Substitutions in a minibinder against a Clostridiales DUF4177 protein

The target, a DUF4177 domain-containing protein from a Clostridiales bacterium: MEEHELRSILKRFADSGWELISLPANAYLCGESCKDELISAVEQANEECGSCGCEYDALYRRFFALKHVL

The starting binder, 87 residues long: SREAELEEAAERIFIPMRRMMERGRTSDASILQRARHLLEYHAREFGFSESEAREVIARAAELVREAGIEDESIRERMLAVLRALAQ

Modelled complex:
């Protein structure tokens, strides 16, 4: 389901070691109302490192395709 | 070629580091951790030896020196992160 996939992606962000995305992803997974902050953080991550050639490149794009589920 | 692979990996570390430094919204500690992830990822992807991974870092440092970065603070912080990555 889309919600399961979205939460899986958020767990990847939470475990990324990059505070920009890990902090809001953890907050969301813990039930905080932080949808806009999470979206903004992932947008910035994509701008800074969305073409770095690593596995996170695709995760940002998939997150945007699923963000309506938030 | 191996030389092209080393240069590609160096560019893929240098470019996002510069963007992150210029945006000013990611701490240097997080930039280092991001750079380490990228180095490890490309080392696995290309099969770099430990010596080649260090060569990638040296090439990234050269890109910093050649980039004409006017902000001395950004340039020095990028070099410091790369020195920490080499350790």
């Amino acid at each position: 389901m889309e919600e399961h996939e979205l939460r899986s992606i958020l767990k990847r962000f939470a475990d990324s070691g990059w505070e920009l995305i890990s902090l809001p992803a953890n907050a969301y997974l813990c039930g905080e109302s932080c949808k806009d902050e999470l979206i903004s953080a992932v947008e910035q991550a994509n701008e800074e490192c969305g073409s770095c050639g690593c596995e996170y490149d695709a995760l940002y794009r998939r997150f945007f395709a699923l963000k309506h589920v938030l | 070629s191996r030389e092209a692979e080393l240069e590609e990996a160096a560019e893929r570390i240098f470019i996002p580091m510069r963007r992150m430094m210029e945006r000013g919204r990611t701490s240097d500690a997080s930039i280092l951790q991001r750079a380490r992830h990228l180095l490890e990822y490309h080392a696995r992807e290309f099969g770099f030896s430990e010596s080649e991974a260090r060569e990638v870092i040296a090439r990234a440092a050269e890109l910093v020196r050649e980039a004409g970065i006017e902000d001395e603070s950004i340039r020095e912080r990028m070099l410091a992160v790369l020195r920490a990555l080499a350790q």

The site on the target combined loop residues S16 to W18, C49 and S51 to C54 with helical residues E19, Q44, E47, E48, E55 and Y56. The binder faced it with two helices and their connecting loop. All structures and binding effects here were computed, and would need experiments to confirm them.

The first candidate was M20→K in helix 1, where methionine lay against target W18 and E48. Predicted binding came out weaker than for the starting design, the running best at that point. No reliable pose emerged. A charged tip probably suited the tryptophan contact less than methionine did, even with a glutamate nearby.

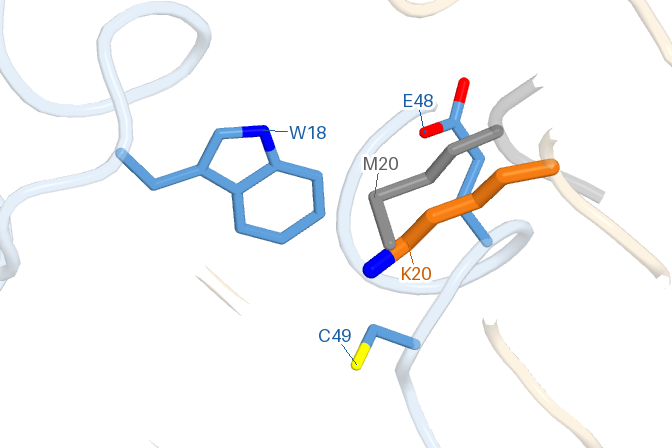
Binder M20→K near target W18, E48 and C49, with the old side chain gray, the new one orange and target residues blue. These views use one predicted model apiece and draw its polar contacts as dashes; the text follows the consensus of the predictions, so the two can differ.

In the loop, R25→G removed an arginine that touched and hydrogen-bonded to target Q44. Judged against the running best, it conferred essentially no change in predicted binding. Glycine made no steady contact, and binder R23 switched its salt bridge from target E47 to E48. The arginine's bond to Q44 seemed dispensable.

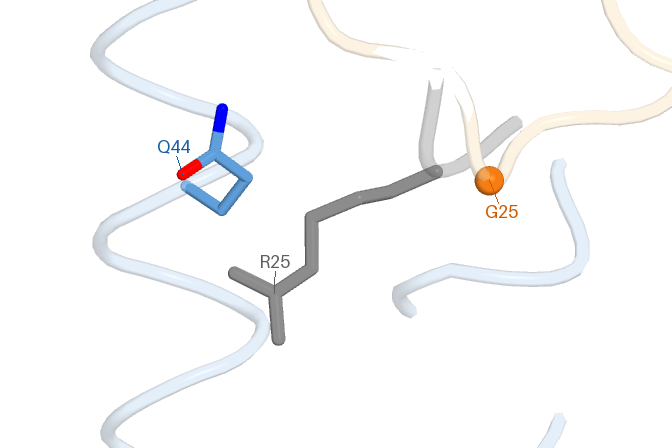
Binder R25→G near target Q44.

R25→L replaced the same arginine, together with Q33→N in helix 2, where glutamine rested on target G17. Under this pair, modelled affinity moved upward. L25 lay against Q44, N33 hydrogen-bonded to the G17 backbone, and binder R23 gained a bond to Q44. Neither substitution could be credited alone, and both were carried forward.

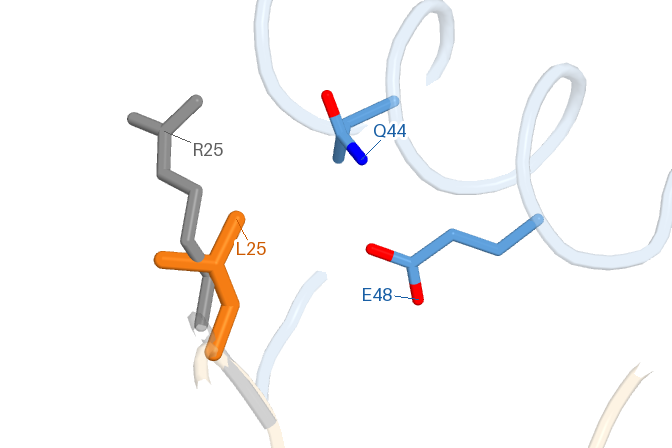
Binder R25→L near target Q44 and E48.

S30→D changed a helix 2 serine that now touched target W18 and hydrogen-bonded to E19 and the G17 backbone. The prediction was for greatly enhanced engagement, and this became the running best. D30 kept the W18 contact and bonded to the E19 backbone, while binder S27 lost its bonds to E19. A carboxylate is a strong acceptor for a backbone NH, which may have outweighed the like charge of nearby E19.

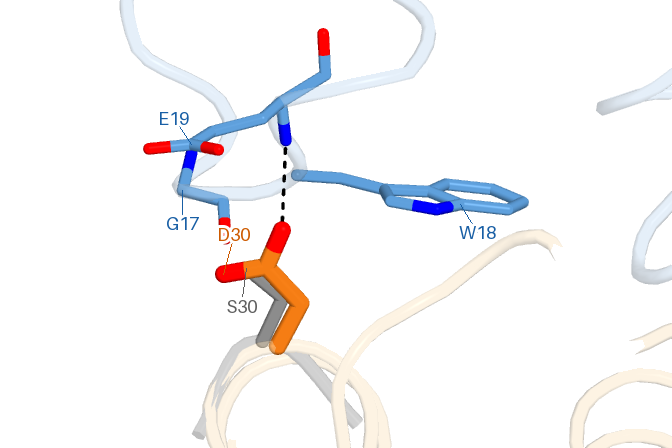
Binder S30→D near target G17, W18 and E19.

L25→N put an amide in place of the leucine resting on target Q44. The modelled binder appeared to bind much less tightly. N25 hydrogen-bonded to Q44, but binder R23 traded Q44 for salt bridges with E47 and E48, and binder T26 lost its hold on W18. Since glycine had been tolerated here earlier, a disturbed loop seemed a likelier cause than the missing leucine contact.

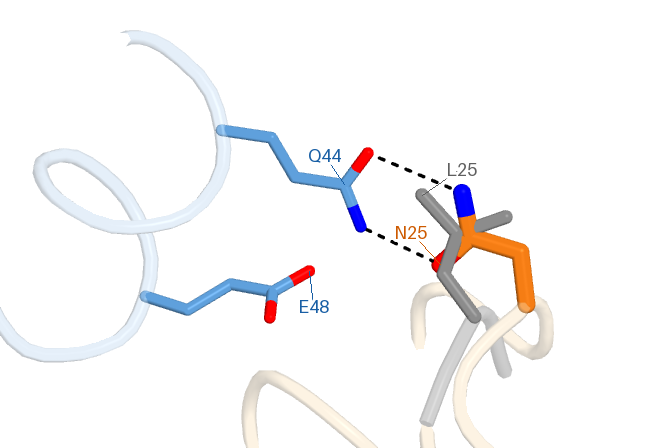
Binder L25→N near target Q44 and E48.

R19→Q shortened a helix 1 side chain that lay along target E48. What it did to predicted binding, relative to the running best, was reduce it. Glutamine still touched E48, so the contacts did not explain the drop.

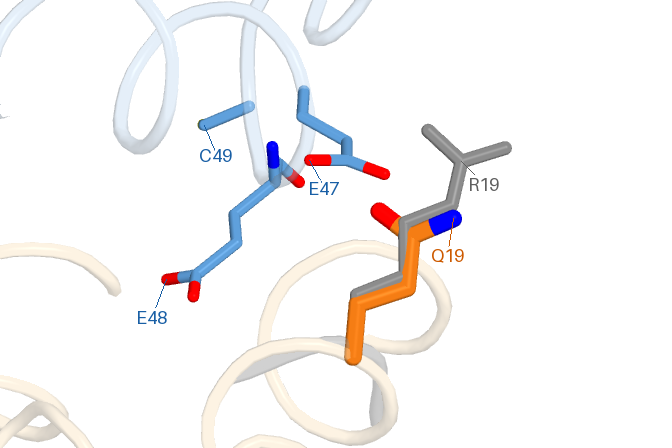
Binder R19→Q near target E47, E48 and C49.

Y41→D replaced the helix 2 tyrosine covering target C54 and E55. Computed binding came out far weaker than for the running best, and the complex could not be placed with confidence. Aspartate presumably gave up the ring's broad surface while bringing negative charge toward E55.

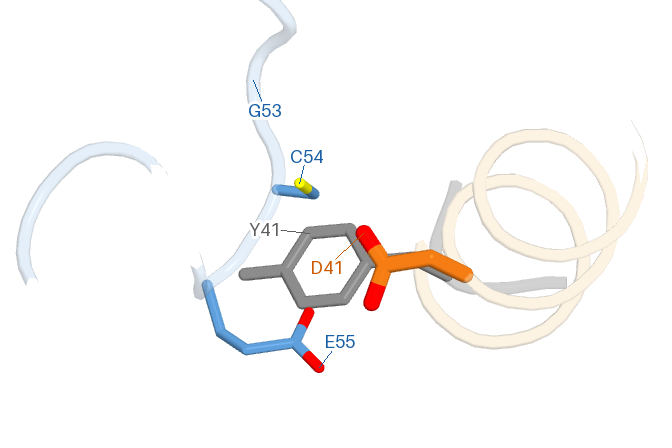
Binder Y41→D near target G53, C54 and E55.

Next door, H42→E changed a histidine that hydrogen-bonded to the target's C52 backbone and touched G53. Judged against the running best, it conferred sharply diminished predicted binding, with no dependable pose. Histidine can donate a hydrogen bond to a backbone carbonyl, whereas charged glutamate cannot, which may have mattered.

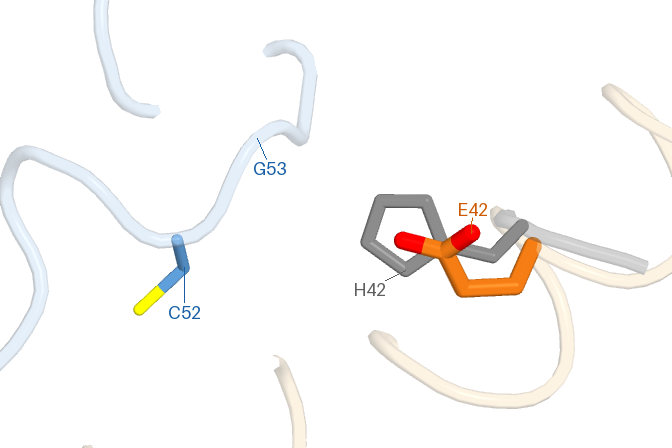
Binder H42→E near target C52 and G53.

H37→D came together with Y41→F. The histidine had touched target C54 and Y56 and hydrogen-bonded to E55, while the tyrosine covered C54 and E55. Under these substitutions, modelled affinity moved steeply downward and the pose became uncertain. An acid facing E55 was a plausible cause, but the missing tyrosine hydroxyl was never tested alone.

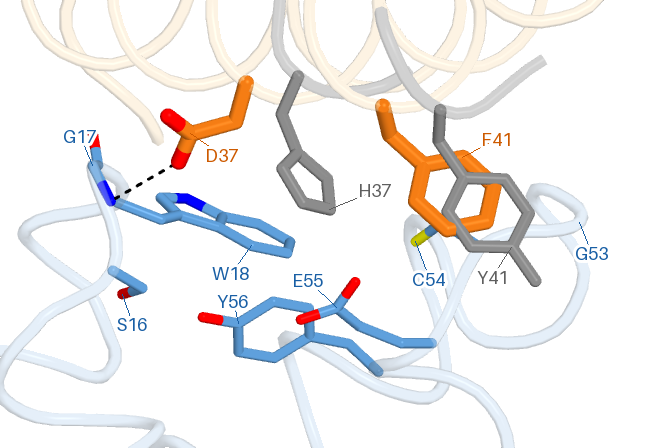
Binder H37→D and Y41→F near target S16 to W18 and G53 to Y56.

R34→L swapped out a helix 2 arginine lying against target W18. With leucine, engagement was expected to be badly impaired, and no convincing arrangement was found. Arginine's reach and flat, cationic tip suit an aromatic ring, and a shorter, branched hydrocarbon was apparently a poor stand-in.

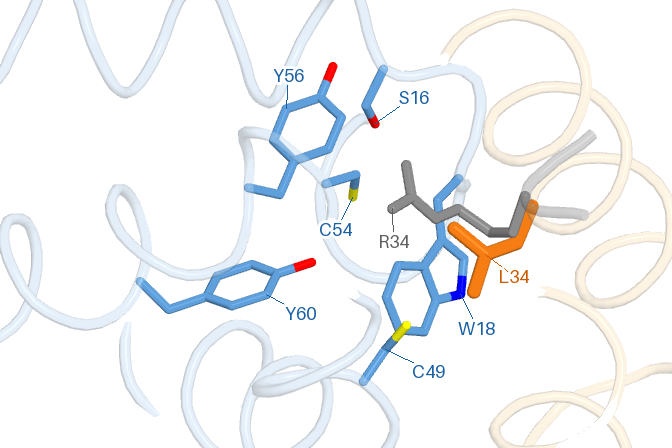
Binder R34→L near target S16, W18, C49, C54, Y56 and Y60.

H37→F revisited the histidine that contacted target C54, E55 and Y56. In the prediction, the binder appeared to bind far less tightly. Phenylalanine still touched C54 and Y56 but could not hydrogen-bond to E55. Elsewhere, binder D30 lost its W18 contact, and R23 exchanged its Q44 bond for a salt bridge with E47. Position 37 seemed to need a donor as well as a ring.

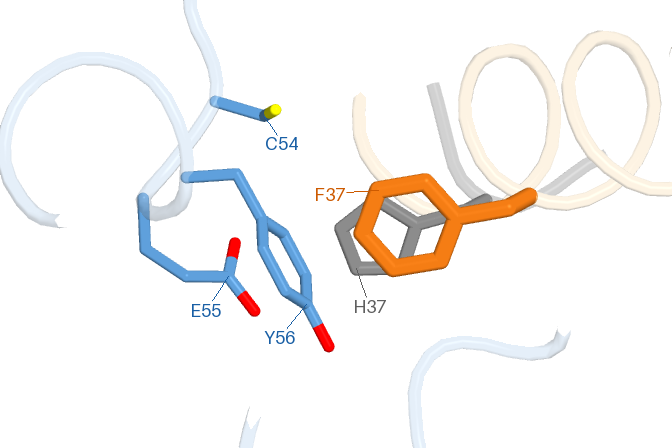
Binder H37→F near target C54, E55 and Y56.

R19→M offered another replacement for the arginine along target E48. Its computed effect on binding was essentially nothing. Methionine kept that contact, while binder R23 left Q44 to pair with E47. Set beside glutamine, this suggested that a long aliphatic stretch mattered more at position 19 than charge.

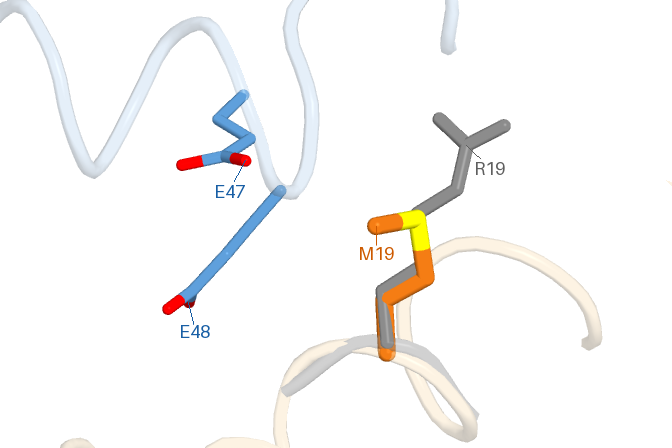
Binder R19→M near target E47 and E48.

R23→S trimmed a helix 1 arginine that hydrogen-bonded to target Q44 and touched E48. Predicted binding came out stronger, making this the running best. Serine hydrogen-bonded directly to E48. The arginine had kept changing partners between candidates, so a short donor may have made a better-defined contact at less cost in flexibility.

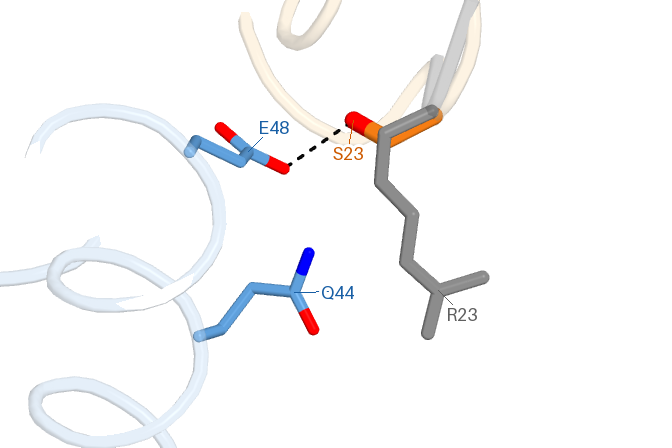
Binder R23→S near target Q44 and E48.

M20→R again replaced the methionine against target W18 and E48. Judged against the running best, it conferred greatly diminished modelled binding and left no trustworthy pose. Together with lysine, it pointed to a preference for an uncharged, hydrophobic side chain here.

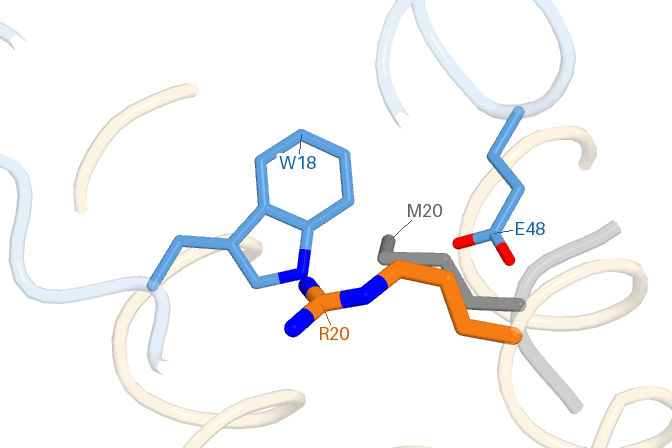
Binder M20→R near target W18 and E48.

R12→K and R19→T arrived together in helix 1, replacing arginines that touched target C52 and G53, and E48, respectively. Under the pair, computed affinity dropped a long way. K12 touched only C52, T19 stayed on E48, and binder H37 picked up contact with C54. A short threonine fitted the suspected need for length at position 19, but the two effects could not be separated.

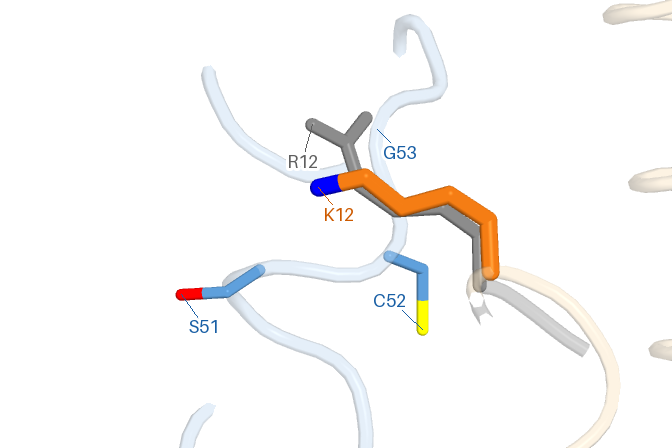
Binder R12→K near target S51, C52 and G53.

D30→T replaced the aspartate that touched target W18 and E19 and bonded to the E19 backbone. Engagement was predicted to be severely impaired. Threonine kept W18 and hydrogen-bonded to E19, though no longer to its backbone, and the like-charge pairing was gone. With serine also behind aspartate, that backbone bond looked more valuable than relief from repulsion.

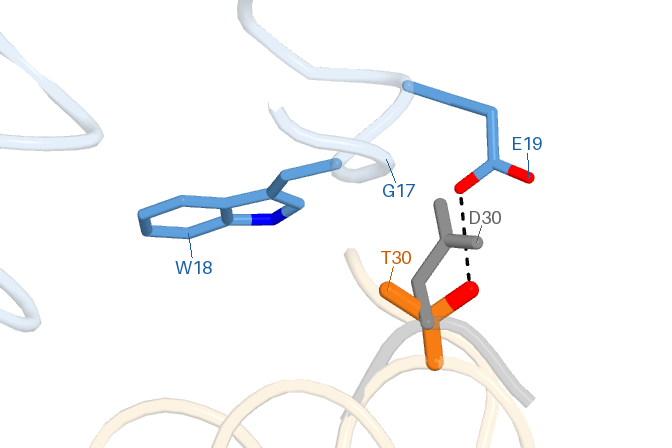
Binder D30→T near target G17, W18 and E19.

R12→N changed the arginine resting on target C52 and G53, this time alone. The modelled binder appeared to bind more tightly, and the substitution was kept. Asparagine touched C52 and hydrogen-bonded to its backbone, and binder H37 again gained contact with C54. The compact amide probably supplied a backbone bond that neither arginine nor lysine had made.

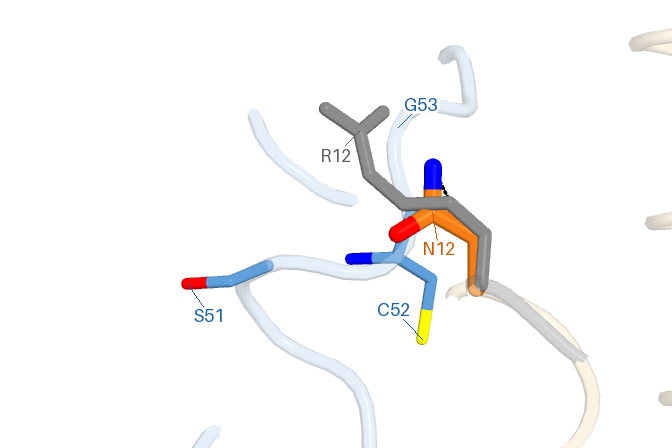
Binder R12→N near target S51, C52 and G53.

T26→S was paired with A43→G. The loop threonine touched and hydrogen-bonded to target W18, while the helix 2 alanine had no steady target contact. Together they did essentially nothing to predicted binding, and the running best stood. Serine retained the bond without the packing, and G43 made no steady contact either, suggesting that the hydroxyl mattered more at position 26 than the methyl.

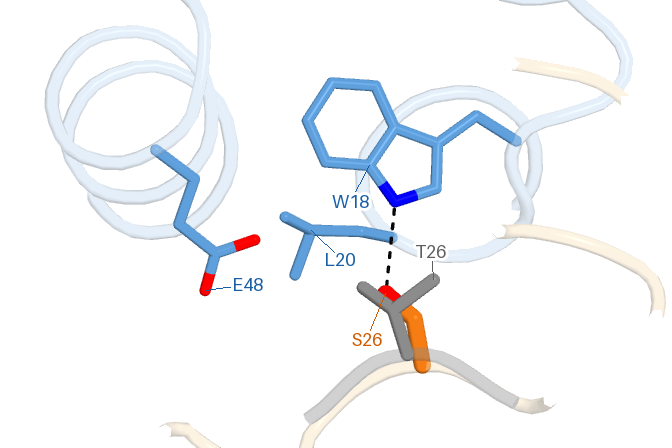
Binder T26→S near target W18, L20 and E48.

The best design overall carried R12→N, R23→S, R25→L, S30→D and Q33→N. It was predicted to bind far better than the start, with a confidently modelled interface.

Its sequence: SREAELEEAAENIFIPMRRMMESGLTSDADILNRARHLLEYHAREFGFSESEAREVIARAAELVREAGIEDESIRERMLAVLRALAQ

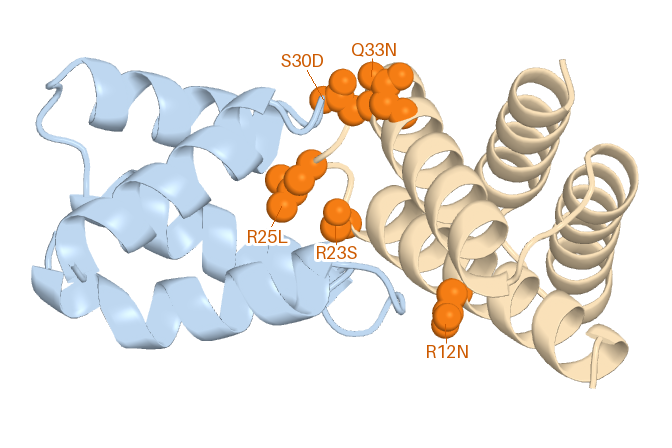
The whole final complex, with the target pale blue, the binder pale orange and side chains differing from the start as orange spheres.

Around target W18, the predictions favored hydrophobic methionine at binder position 20, arginine at 34 and a hydroxyl at 26. Along the target's C52 to Y56 stretch, they favored keeping H37, Y41 and H42, with binder P16 and L38 providing untested contacts to the cysteines. Target E48 suited a long side chain at 19, arginine or methionine, and a small donor at 23.

The predictions also favored short polar residues reaching the target's backbone, namely N12 to C52 and D30 to E19. N33 to G17 fitted that pattern, although it was only tested alongside L25. They argued against positive charge at 20, acids at 41, 42 and probably 37, leucine at 34, phenylalanine at 37, asparagine at 25, glutamine at 19 and threonine at 30. Despite the site's glutamates, well-placed hydrogen bonds and packing looked a better guide than simply matching charges.